Mutations in a minibinder designed against an actinomycete acyl carrier protein

The starting design was a helical minibinder of 76 residues, modelled with its second and third helices against an acyl carrier protein from Actinomycetes. All structures were computed, and every statement about binding came from a prediction rather than a measurement.

Target sequence: MTEAEVRERVSALVLDAAPVKTPAADGSLDLGGDLGYDSLGREELAALLEDEFAGLRIPDGVFVPRTLGEVEALVLGLLEASA

Starting binder sequence: SPPMTEEEKREYVREALSQFSEEELEEFRERAKRLFDYRIRMAERAGEPPEMTDEEIISLLVEIPDRYRKILANRQ

Predicted starting complex, target first:
């Protein structure tokens, strides 16, 4: 799976699960302030991401991404580390 | 203002769910299962028993209806 494919799938999932809907992906979108995620929503997002990507494991207490772009970077970094 | 008792949490959840349509109840069940399964997975990874206590279960269930209503309110 390419980096571009990972970013596209992460963006789609984060925007689809977000309490606040936006018309277009933007890496600067703030998960809390723009998309409406709170701590329970972030937990649900982590669960969804692990289900979406085979082999992805998001360590407890690791970096809590602030923006959509940071979620993409986190997932990419974790997938690369597990390869 | 003391925190809700376990009985008060159960009543809150029952009342909140009584207002859901069948479709909304199905989504609630799906969301609840996802979070339970994830928390059990995290417990297992931490070397803890892969289970939730009754108190943990009801405390999580209290949070889901409020979140779901916020999501519905923002689907405009």
């Amino acid at each position: 799976m390419t980096e571009a494919e990972v970013r596209e799938r992460v963006s789609a999932l984060v925007l689809d699960a977000a309490p606040v809907k936006t018309p277009a992906a933007d890496g600067s979108l703030d998960l809390g302030g723009d998309l409406g995620y709170d701590s329970l929503g972030r937990e649900e997002l982590a669960a969804l991401l692990e289900d979406e990507f085979a082999g992805l494991r998001i360590p407890d207490g690791v970096f809590v991404p602030r923006t959509l772009g940071e979620v993409e970077a986190l997932v990419l970094g974790l997938l690369e580390a597990s390869a | 203002s003391p925190p809700m008792t376990e009985e008060e949490k159960r009543e809150y959840v029952r009342e909140a769910l009584s207002q859901f349509s069948e479709e909304e109840l199905e989504e609630f069940r799906e969301r609840a299962k996802r979070l339970f399964d994830y928390r059990i997975r995290m417990a297992e990874r931490a070397g803890e028993p892969p289970e939730m206590t009754d108190e943990e279960i009801i405390s999580l269930l209290v949070e889901i209806p409020d979140r779901y209503r916020k999501i519905l309110a923002n689907r405009q």

Binder helix 2 lay along an acidic target helix, offering arginines to Glu43, Glu44, Glu50 and Asp51 and resting Leu35 and Tyr38 against the same face. Binder helix 3 reached target Asp38, Leu40 and Gly41, along with the loop residues Pro19 and Val20. Each step mutated the best binder so far, called the baseline, and was compared with it.

Step 1. Valine was put in place of Tyr38, whose ring lay against target Glu43, Ala46, Ala47 and Glu50. The modelled interaction became much weaker. No reliable bound arrangement emerged, so new contacts could not be assigned. The small target alanines leave room for a large side chain, and valine was probably too short to fill it. Its branched shape is also less suited to a helix.

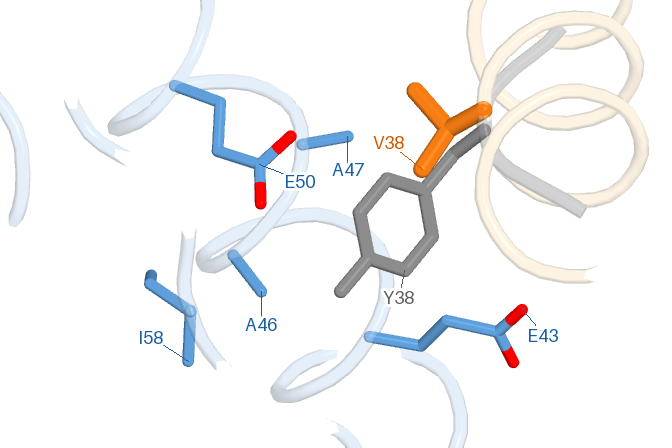
Valine (orange) in place of binder Tyr38 (gray), with target Glu43, Ala46, Ala47, Glu50 and Ile58 in blue. Here and below, any dashes link polar atoms that lie close in one sampled model; the text follows the consensus of the predictions, so the two can differ.

Step 2. Isoleucine was introduced in place of Arg31, a helix 2 residue that leaned on target Glu44 and formed a salt bridge with it. The result was a far weaker modelled interaction, with the binder's position uncertain. Isoleucine offers nonpolar surface but cannot pair with a carboxylate, which suggested that the charge or reach of arginine mattered here.

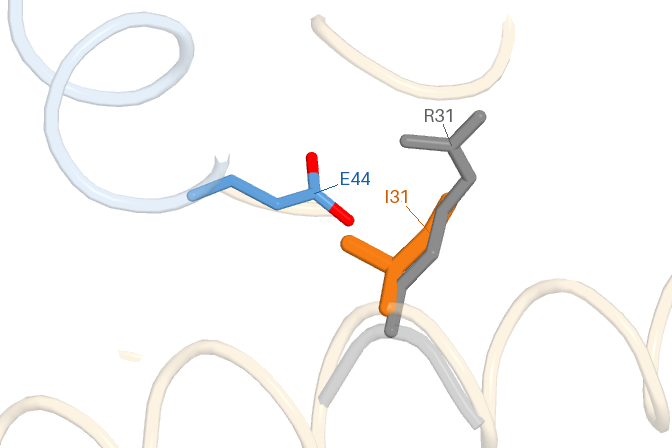
Isoleucine in place of binder Arg31, beside target Glu44.

Step 3. This step combined glutamine in place of Leu35 with lysine in place of Arg67. The leucine had touched target Leu40, Glu43 and Glu44, while the arginine had paired with target Asp38 and rested on Leu40 and Gly41. The modelled interaction weakened sharply, and no dependable complex was obtained. Glutamine may have covered target Leu40 poorly, or lysine may have kept the charge without the right geometry; the effects could not be separated.

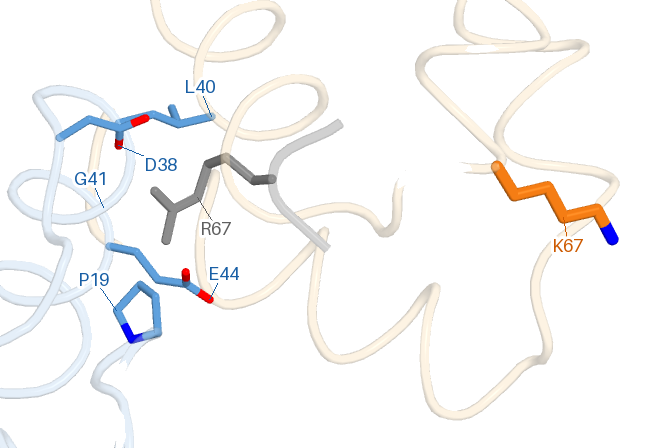
Lysine in place of binder Arg67, near target Asp38, Leu40, Gly41 and Glu44.

Step 4. Helix 1 received tyrosine in place of Val13 and lysine in place of Gln19. Neither original residue had a consistent contact with the target. The modelled interaction was much weaker, and the binder could not be placed with confidence. Interface contacts did not explain this, although either mutation might have disturbed the binder's own fold.

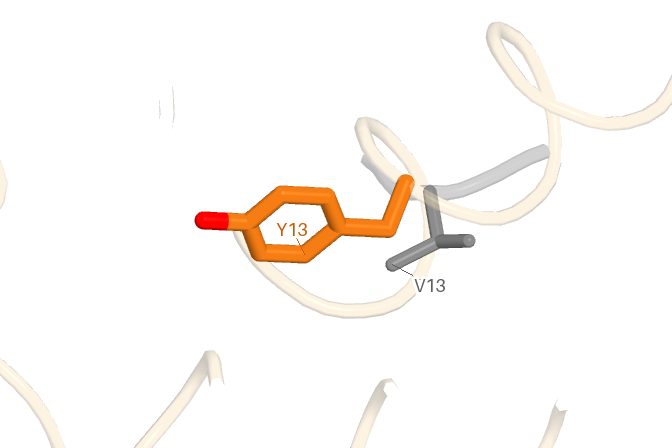
Tyrosine in place of binder Val13, with no target residue close enough to be drawn.

Step 5. Histidine in place of Tyr38 was paired with glutamate in place of Ala73. The tyrosine had covered target Glu43, Ala46, Ala47 and Glu50, whereas the alanine, in helix 3, had no lasting target contact. A large weakening of the modelled interaction followed, leaving no trustworthy structure. A smaller, more polar ring may have suited the target alanines poorly, and added negative charge may have been unfavorable near an acidic protein.

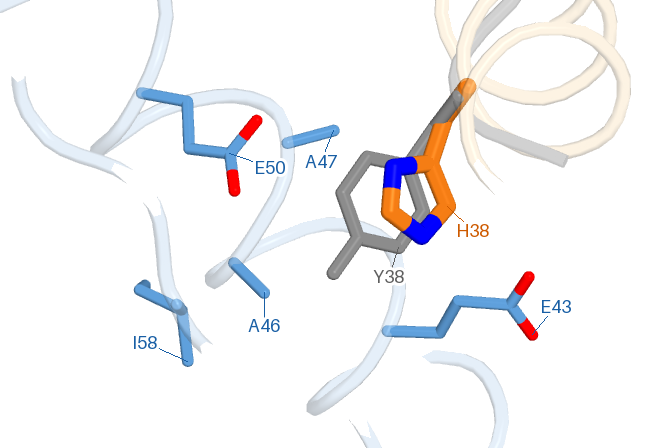
Histidine in place of binder Tyr38, with target Glu43, Ala46, Ala47 and Glu50.

Step 6. Leucine was put in place of Asn74, which met target Pro19 and Val20 near the end of helix 3. The modelled interaction was essentially unchanged, and the mutation was not kept. Leucine touched target Val20 but no longer Pro19, so a better nonpolar match with one may have offset losing the other.

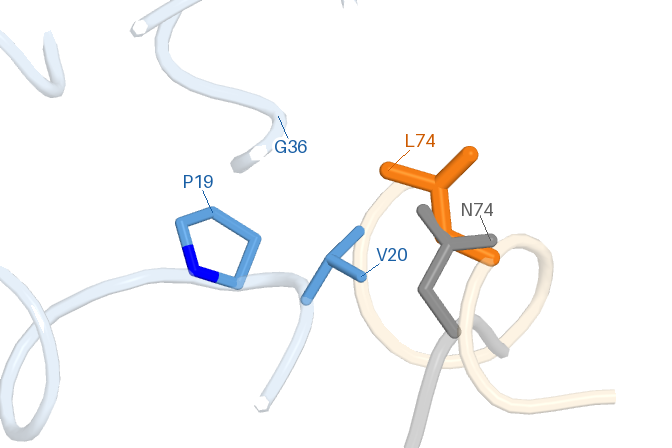
Leucine in place of binder Asn74, near target Pro19, Val20 and Gly36.

Step 7. Glycine was introduced in place of Arg34, which formed a salt bridge with target Glu44 and lay across Ala47 and Leu48. This made the modelled interaction far weaker and left the binding mode unresolved. The likely cost was the removal of both a charge partner and a hydrocarbon stem that covered nonpolar surface. Glycine may also have loosened helix 2.

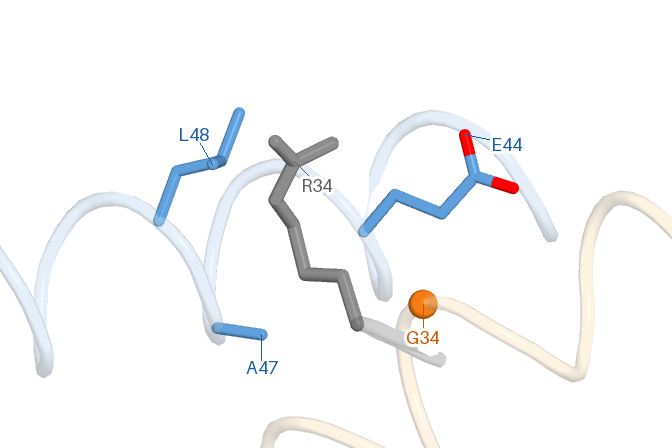
Glycine in place of binder Arg34, opposite target Glu44, Ala47 and Leu48.

Step 8. The mutations were glutamine in place of Arg34, the partner of target Glu44, Ala47 and Leu48, and serine in place of Leu60, which touched target Leu40 from helix 3. Together they greatly weakened the modelled interaction, and no new contacts could be trusted. Neutral glutamine cannot form a salt bridge, and serine offers little to a leucine; either loss could have been responsible.

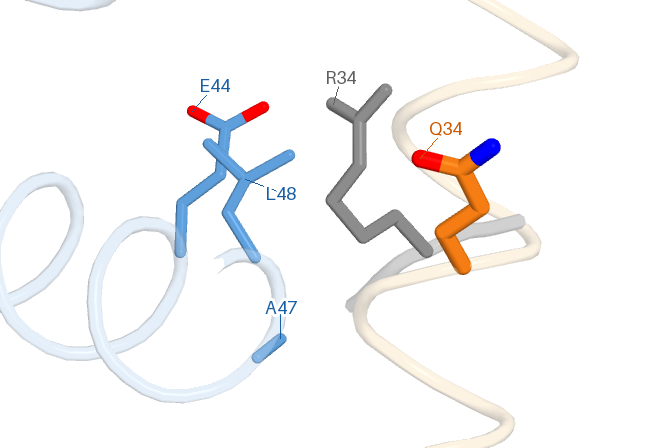
Glutamine in place of binder Arg34, with target Glu44, Ala47 and Leu48.

Step 9. Methionine in place of Arg34 came with aspartate in place of Arg45. The former arginine had engaged target Glu44, Ala47 and Leu48; the latter had paired with target Glu50 while lying against the similarly charged Arg57. The modelled interaction became much weaker, with no convincing placement. Methionine could in principle preserve nonpolar contact, and aspartate could attract target Arg57, but the lost salt bridges and possible repulsion from target Glu50 probably counted for more.

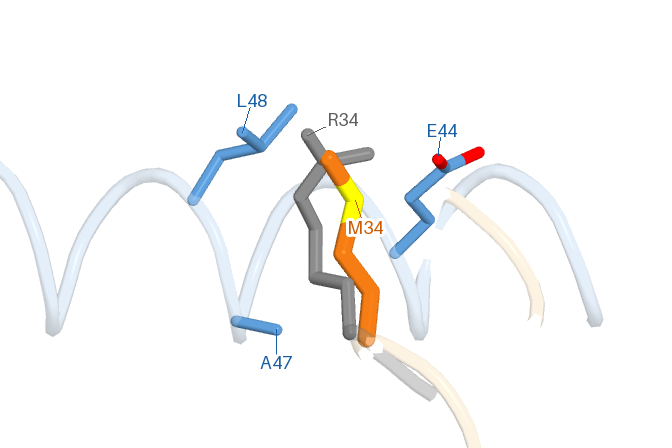
Methionine in place of binder Arg34, beside target Glu44, Ala47 and Leu48.

Step 10. Glutamate was put in place of both Arg31, which paired with target Glu44, and Arg41, which paired with target Glu50 and Asp51. The variant had a far weaker modelled interaction and no well-defined complex. Both mutations set negative charge opposite target carboxylates, making repulsion a plausible cause, although the share due to position 41 remained unknown.

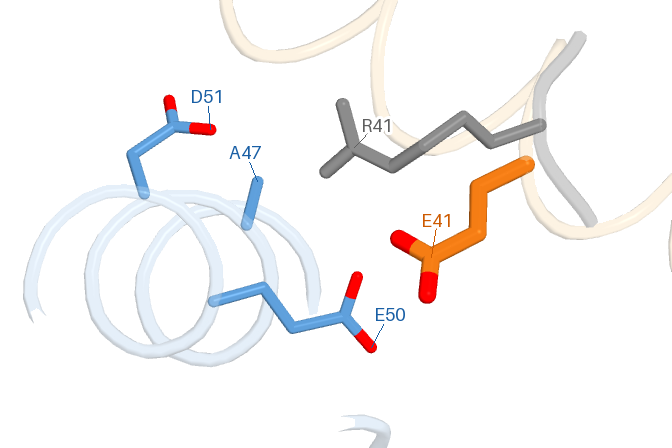
Glutamate in place of binder Arg41, near target Ala47, Glu50 and Asp51.

Step 11. Helix 3 received threonine in place of Ser59 and leucine in place of Tyr68. Neither original residue had a consistent contact with the target. The modelled interaction became stronger, and both mutations entered the baseline. The new side chains also lacked persistent target contacts, leaving the gain without a direct explanation. One or both may have adjusted how the binder's helices fitted together.

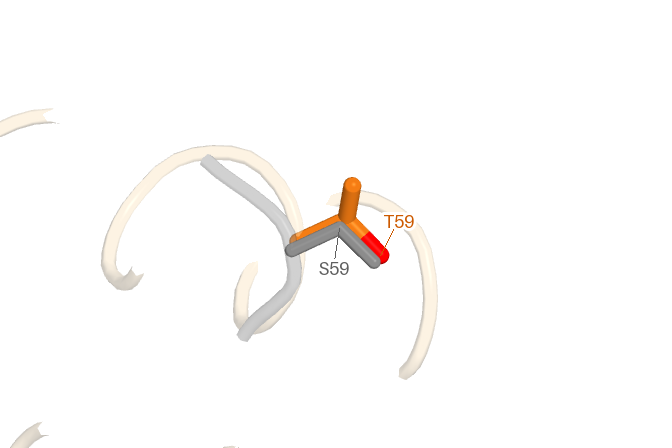
Threonine in place of binder Ser59, with no target residue close enough to be drawn.

Step 12. Tyrosine was introduced in place of Arg67, which in this baseline formed salt bridges with target Asp38 and Glu44 and touched Leu40 and Gly41. The modelled interaction strengthened, and the mutation was carried forward. Tyrosine lay against target Pro19, Asp38, Leu40 and Gly41. Elsewhere, binder Lys70 gained a hydrogen bond to the backbone of target Gly36, and binder Arg75 no longer sat near the like charge of target Lys21. A broad ring suits the surface offered by proline, leucine and glycine, and this fit, with the accompanying shifts, apparently outweighed the lost salt bridges.

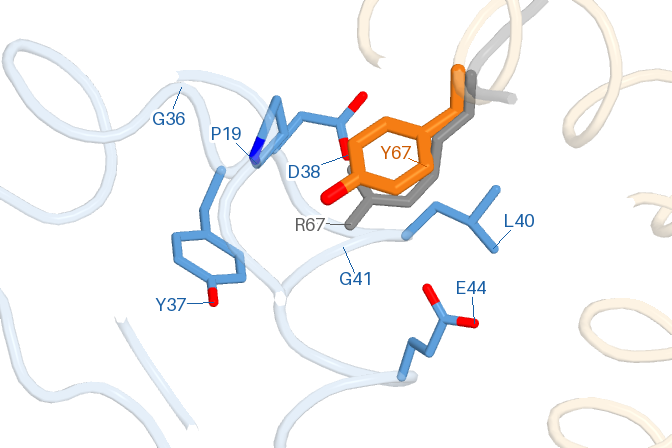
Tyrosine in place of binder Arg67, with target Pro19, Gly36, Asp38, Leu40, Gly41 and Glu44.

Step 13. Histidine in place of Arg41 was combined with serine in place of Tyr67. The arginine had paired with target Glu50, and the tyrosine had covered target Pro19, Asp38, Leu40 and Gly41. The modelled interaction weakened greatly, and the binder's position became uncertain. Histidine is short and mostly neutral, while serine cannot cover the area of a ring, so either could have contributed.

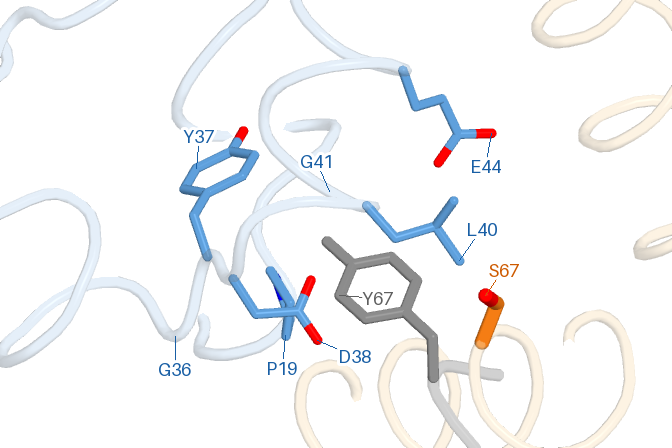
Serine in place of binder Tyr67, near target Pro19, Asp38, Leu40 and Gly41.

Step 14. This step used aspartate in place of Glu23, which had no regular target partner, and valine in place of Ile64, which only grazed target Leu40. The modelled interaction stayed about the same, and the baseline was retained. Aspartate found no partner, and valine still just brushed Leu40. Binder Tyr67 gained a hydrogen bond to target Glu44 but lost contact with Pro19 and Asp38. These conservative mutations seemed tolerable at the periphery, and the tyrosine's changes may have balanced out.

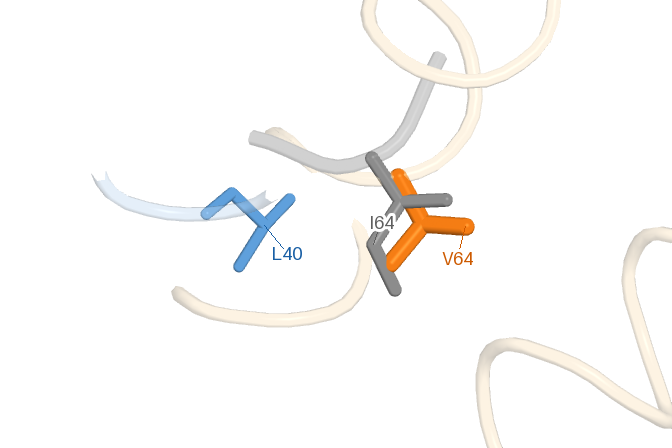
Valine in place of binder Ile64, beside target Leu40.

Step 15. Phenylalanine was put in place of Ile71, which rested on target Pro19. The modelled interaction was far weaker, and no credible bound structure remained. Although aromatic rings often stack well on proline, this one may have been too bulky for the space beside binder Tyr67, one helical turn away.

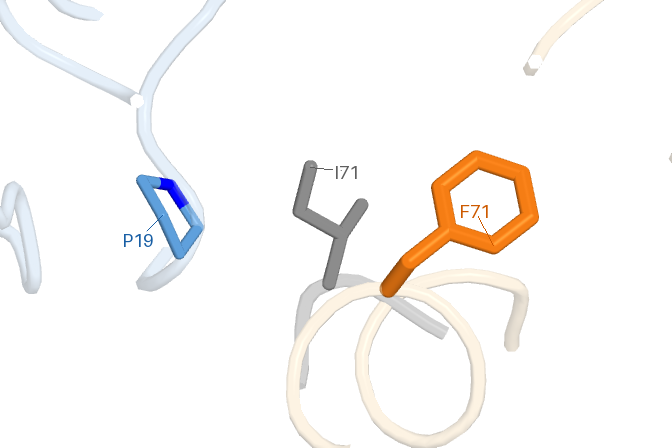
Phenylalanine in place of binder Ile71, beside target Pro19.

Step 16. Lysine in place of Arg34 accompanied methionine in place of Glu63. The arginine had paired with target Glu44 and covered Ala47 and Leu48, while the glutamate had only skimmed target Leu40. A much weaker modelled interaction resulted, without reliable contacts to inspect. Because lysine kept the positive charge, arginine's length and flat, hydrogen-bonding tip may have mattered, but an effect of the methionine could not be excluded.

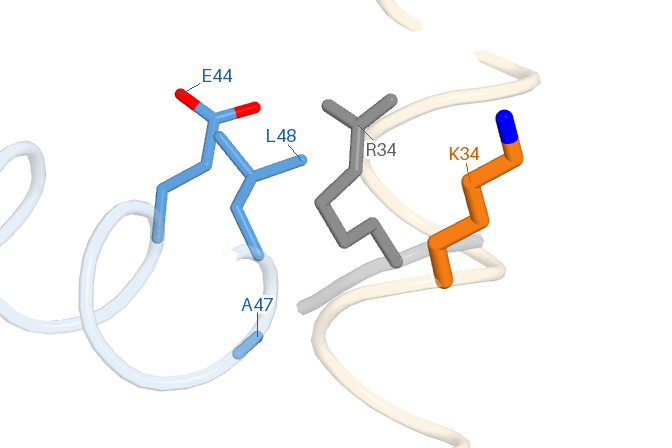
Lysine in place of binder Arg34, with target Glu44, Ala47 and Leu48.

Step 17. Glutamine was put in place of Arg34 and histidine in place of Tyr67. The arginine had engaged target Glu44, Ala47 and Leu48, and the tyrosine target Pro19, Asp38, Leu40 and Gly41. The modelled interaction weakened sharply, leaving the complex poorly defined. This agreed with the other replacements of Arg34, though the smaller, more polar ring at position 67 may have added to the loss.

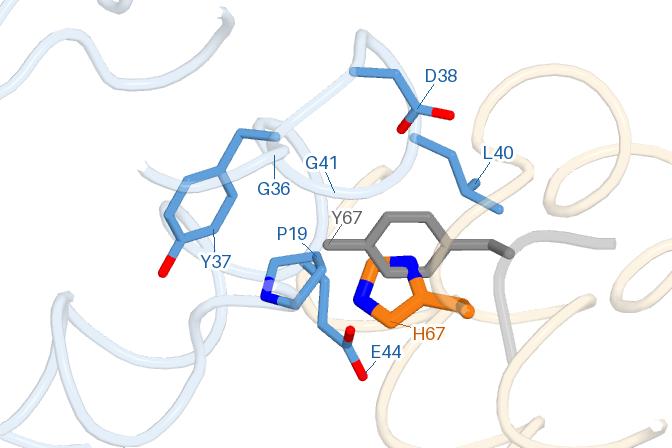
Histidine in place of binder Tyr67, near target Pro19, Asp38, Leu40 and Gly41.

Step 18. Phenylalanine in place of Tyr67 was paired with valine in place of Ile71. Both original residues touched target Pro19, and the tyrosine also met Asp38, Leu40 and Gly41. The modelled interaction became much weaker, with no dependable placement. Only a hydroxyl and a methyl group had been removed, suggesting that this region needed the tyrosine's polar tip, the isoleucine's full reach, or both.

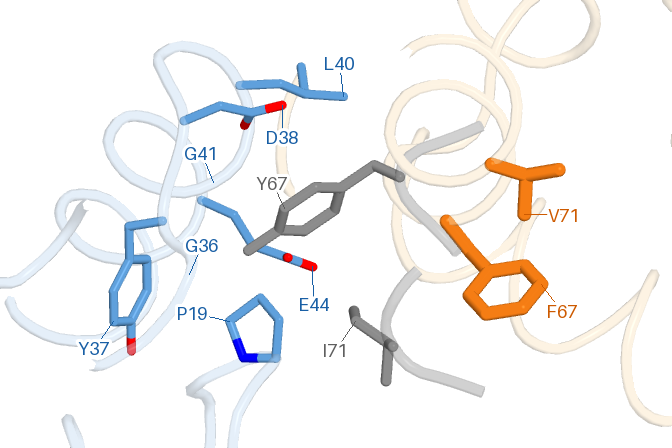
Phenylalanine and valine in place of binder Tyr67 and Ile71, with target Pro19, Asp38, Leu40 and Gly41.

Step 19. Helix 2 received phenylalanine in place of Tyr38 and glutamine in place of Met42. In the baseline, the tyrosine lay on target Glu43, Ala46 and Ala47, and the methionine made marginal contact with target Ile58. The modelled interaction grew stronger, and both mutations were kept. Phenylalanine preserved the ring's contacts and also reached target Glu50, while glutamine formed a hydrogen bond to the backbone of target Ile58. The hydroxyl thus appeared dispensable, and an amide plausibly suited the exposed loop backbone, but neither mutation could be credited alone.

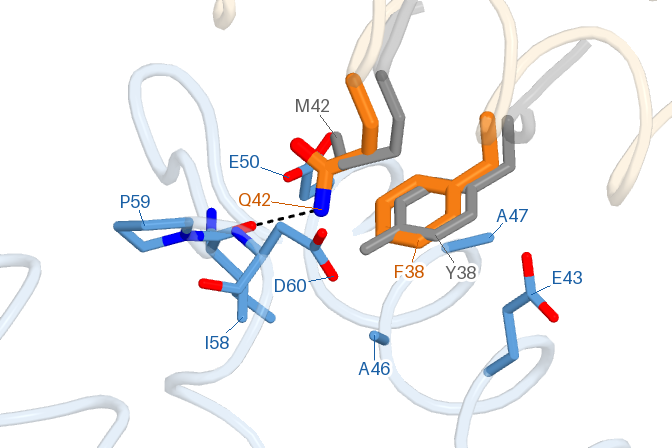
Phenylalanine and glutamine in place of binder Tyr38 and Met42, with target Glu43, Ala46, Ala47, Glu50 and Ile58.

The best design overall came from step 19 and differed from the start by Phe38, Gln42, Thr59, Tyr67 and Leu68. Its modelled interaction was far stronger than that of the starting design, and its interface was predicted with confidence.

Final binder sequence: SPPMTEEEKREYVREALSQFSEEELEEFRERAKRLFDFRIRQAERAGEPPEMTDEEIITLLVEIPDYLRKILANRQ

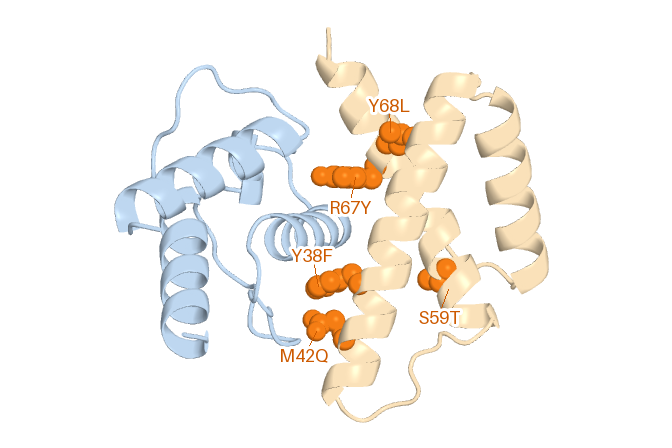
The whole final complex, with the target in pale blue, the binder in pale orange and the side chains that differ from the start as orange spheres.

Against the acidic target helix, the predictions favored arginines surrounding a nonpolar center. Binder Arg31 and Arg34 paired with target Glu44, Arg39 with target Glu43, and Arg41 and Arg45 with target Glu50. Single mutations supported the importance of Arg31 and Arg34, whereas Arg41 and Arg45 were changed only in combinations and Arg39 was never varied. At the center, binder Leu35 met target Leu40, and a six-membered aromatic ring at position 38 covered target Ala46 and Ala47.

Toward the target loops, the predictions favored close fit and backbone hydrogen bonds. Binder Tyr67 and Ile71 shared target Pro19, while binder Gln42, Lys70 and Asn74 bonded to the backbones of target Ile58, Gly36 and Pro19, respectively, although position 74 had earlier tolerated leucine. The predictions argued against replacing the interface arginines of helix 2, shrinking the rings at positions 38 and 67, or placing a bulky ring at position 71. They also favored keeping Thr59 with Leu68 and leaving Val13 and Gln19 alone, since mutations away from the interface shifted the modelled interaction in both directions.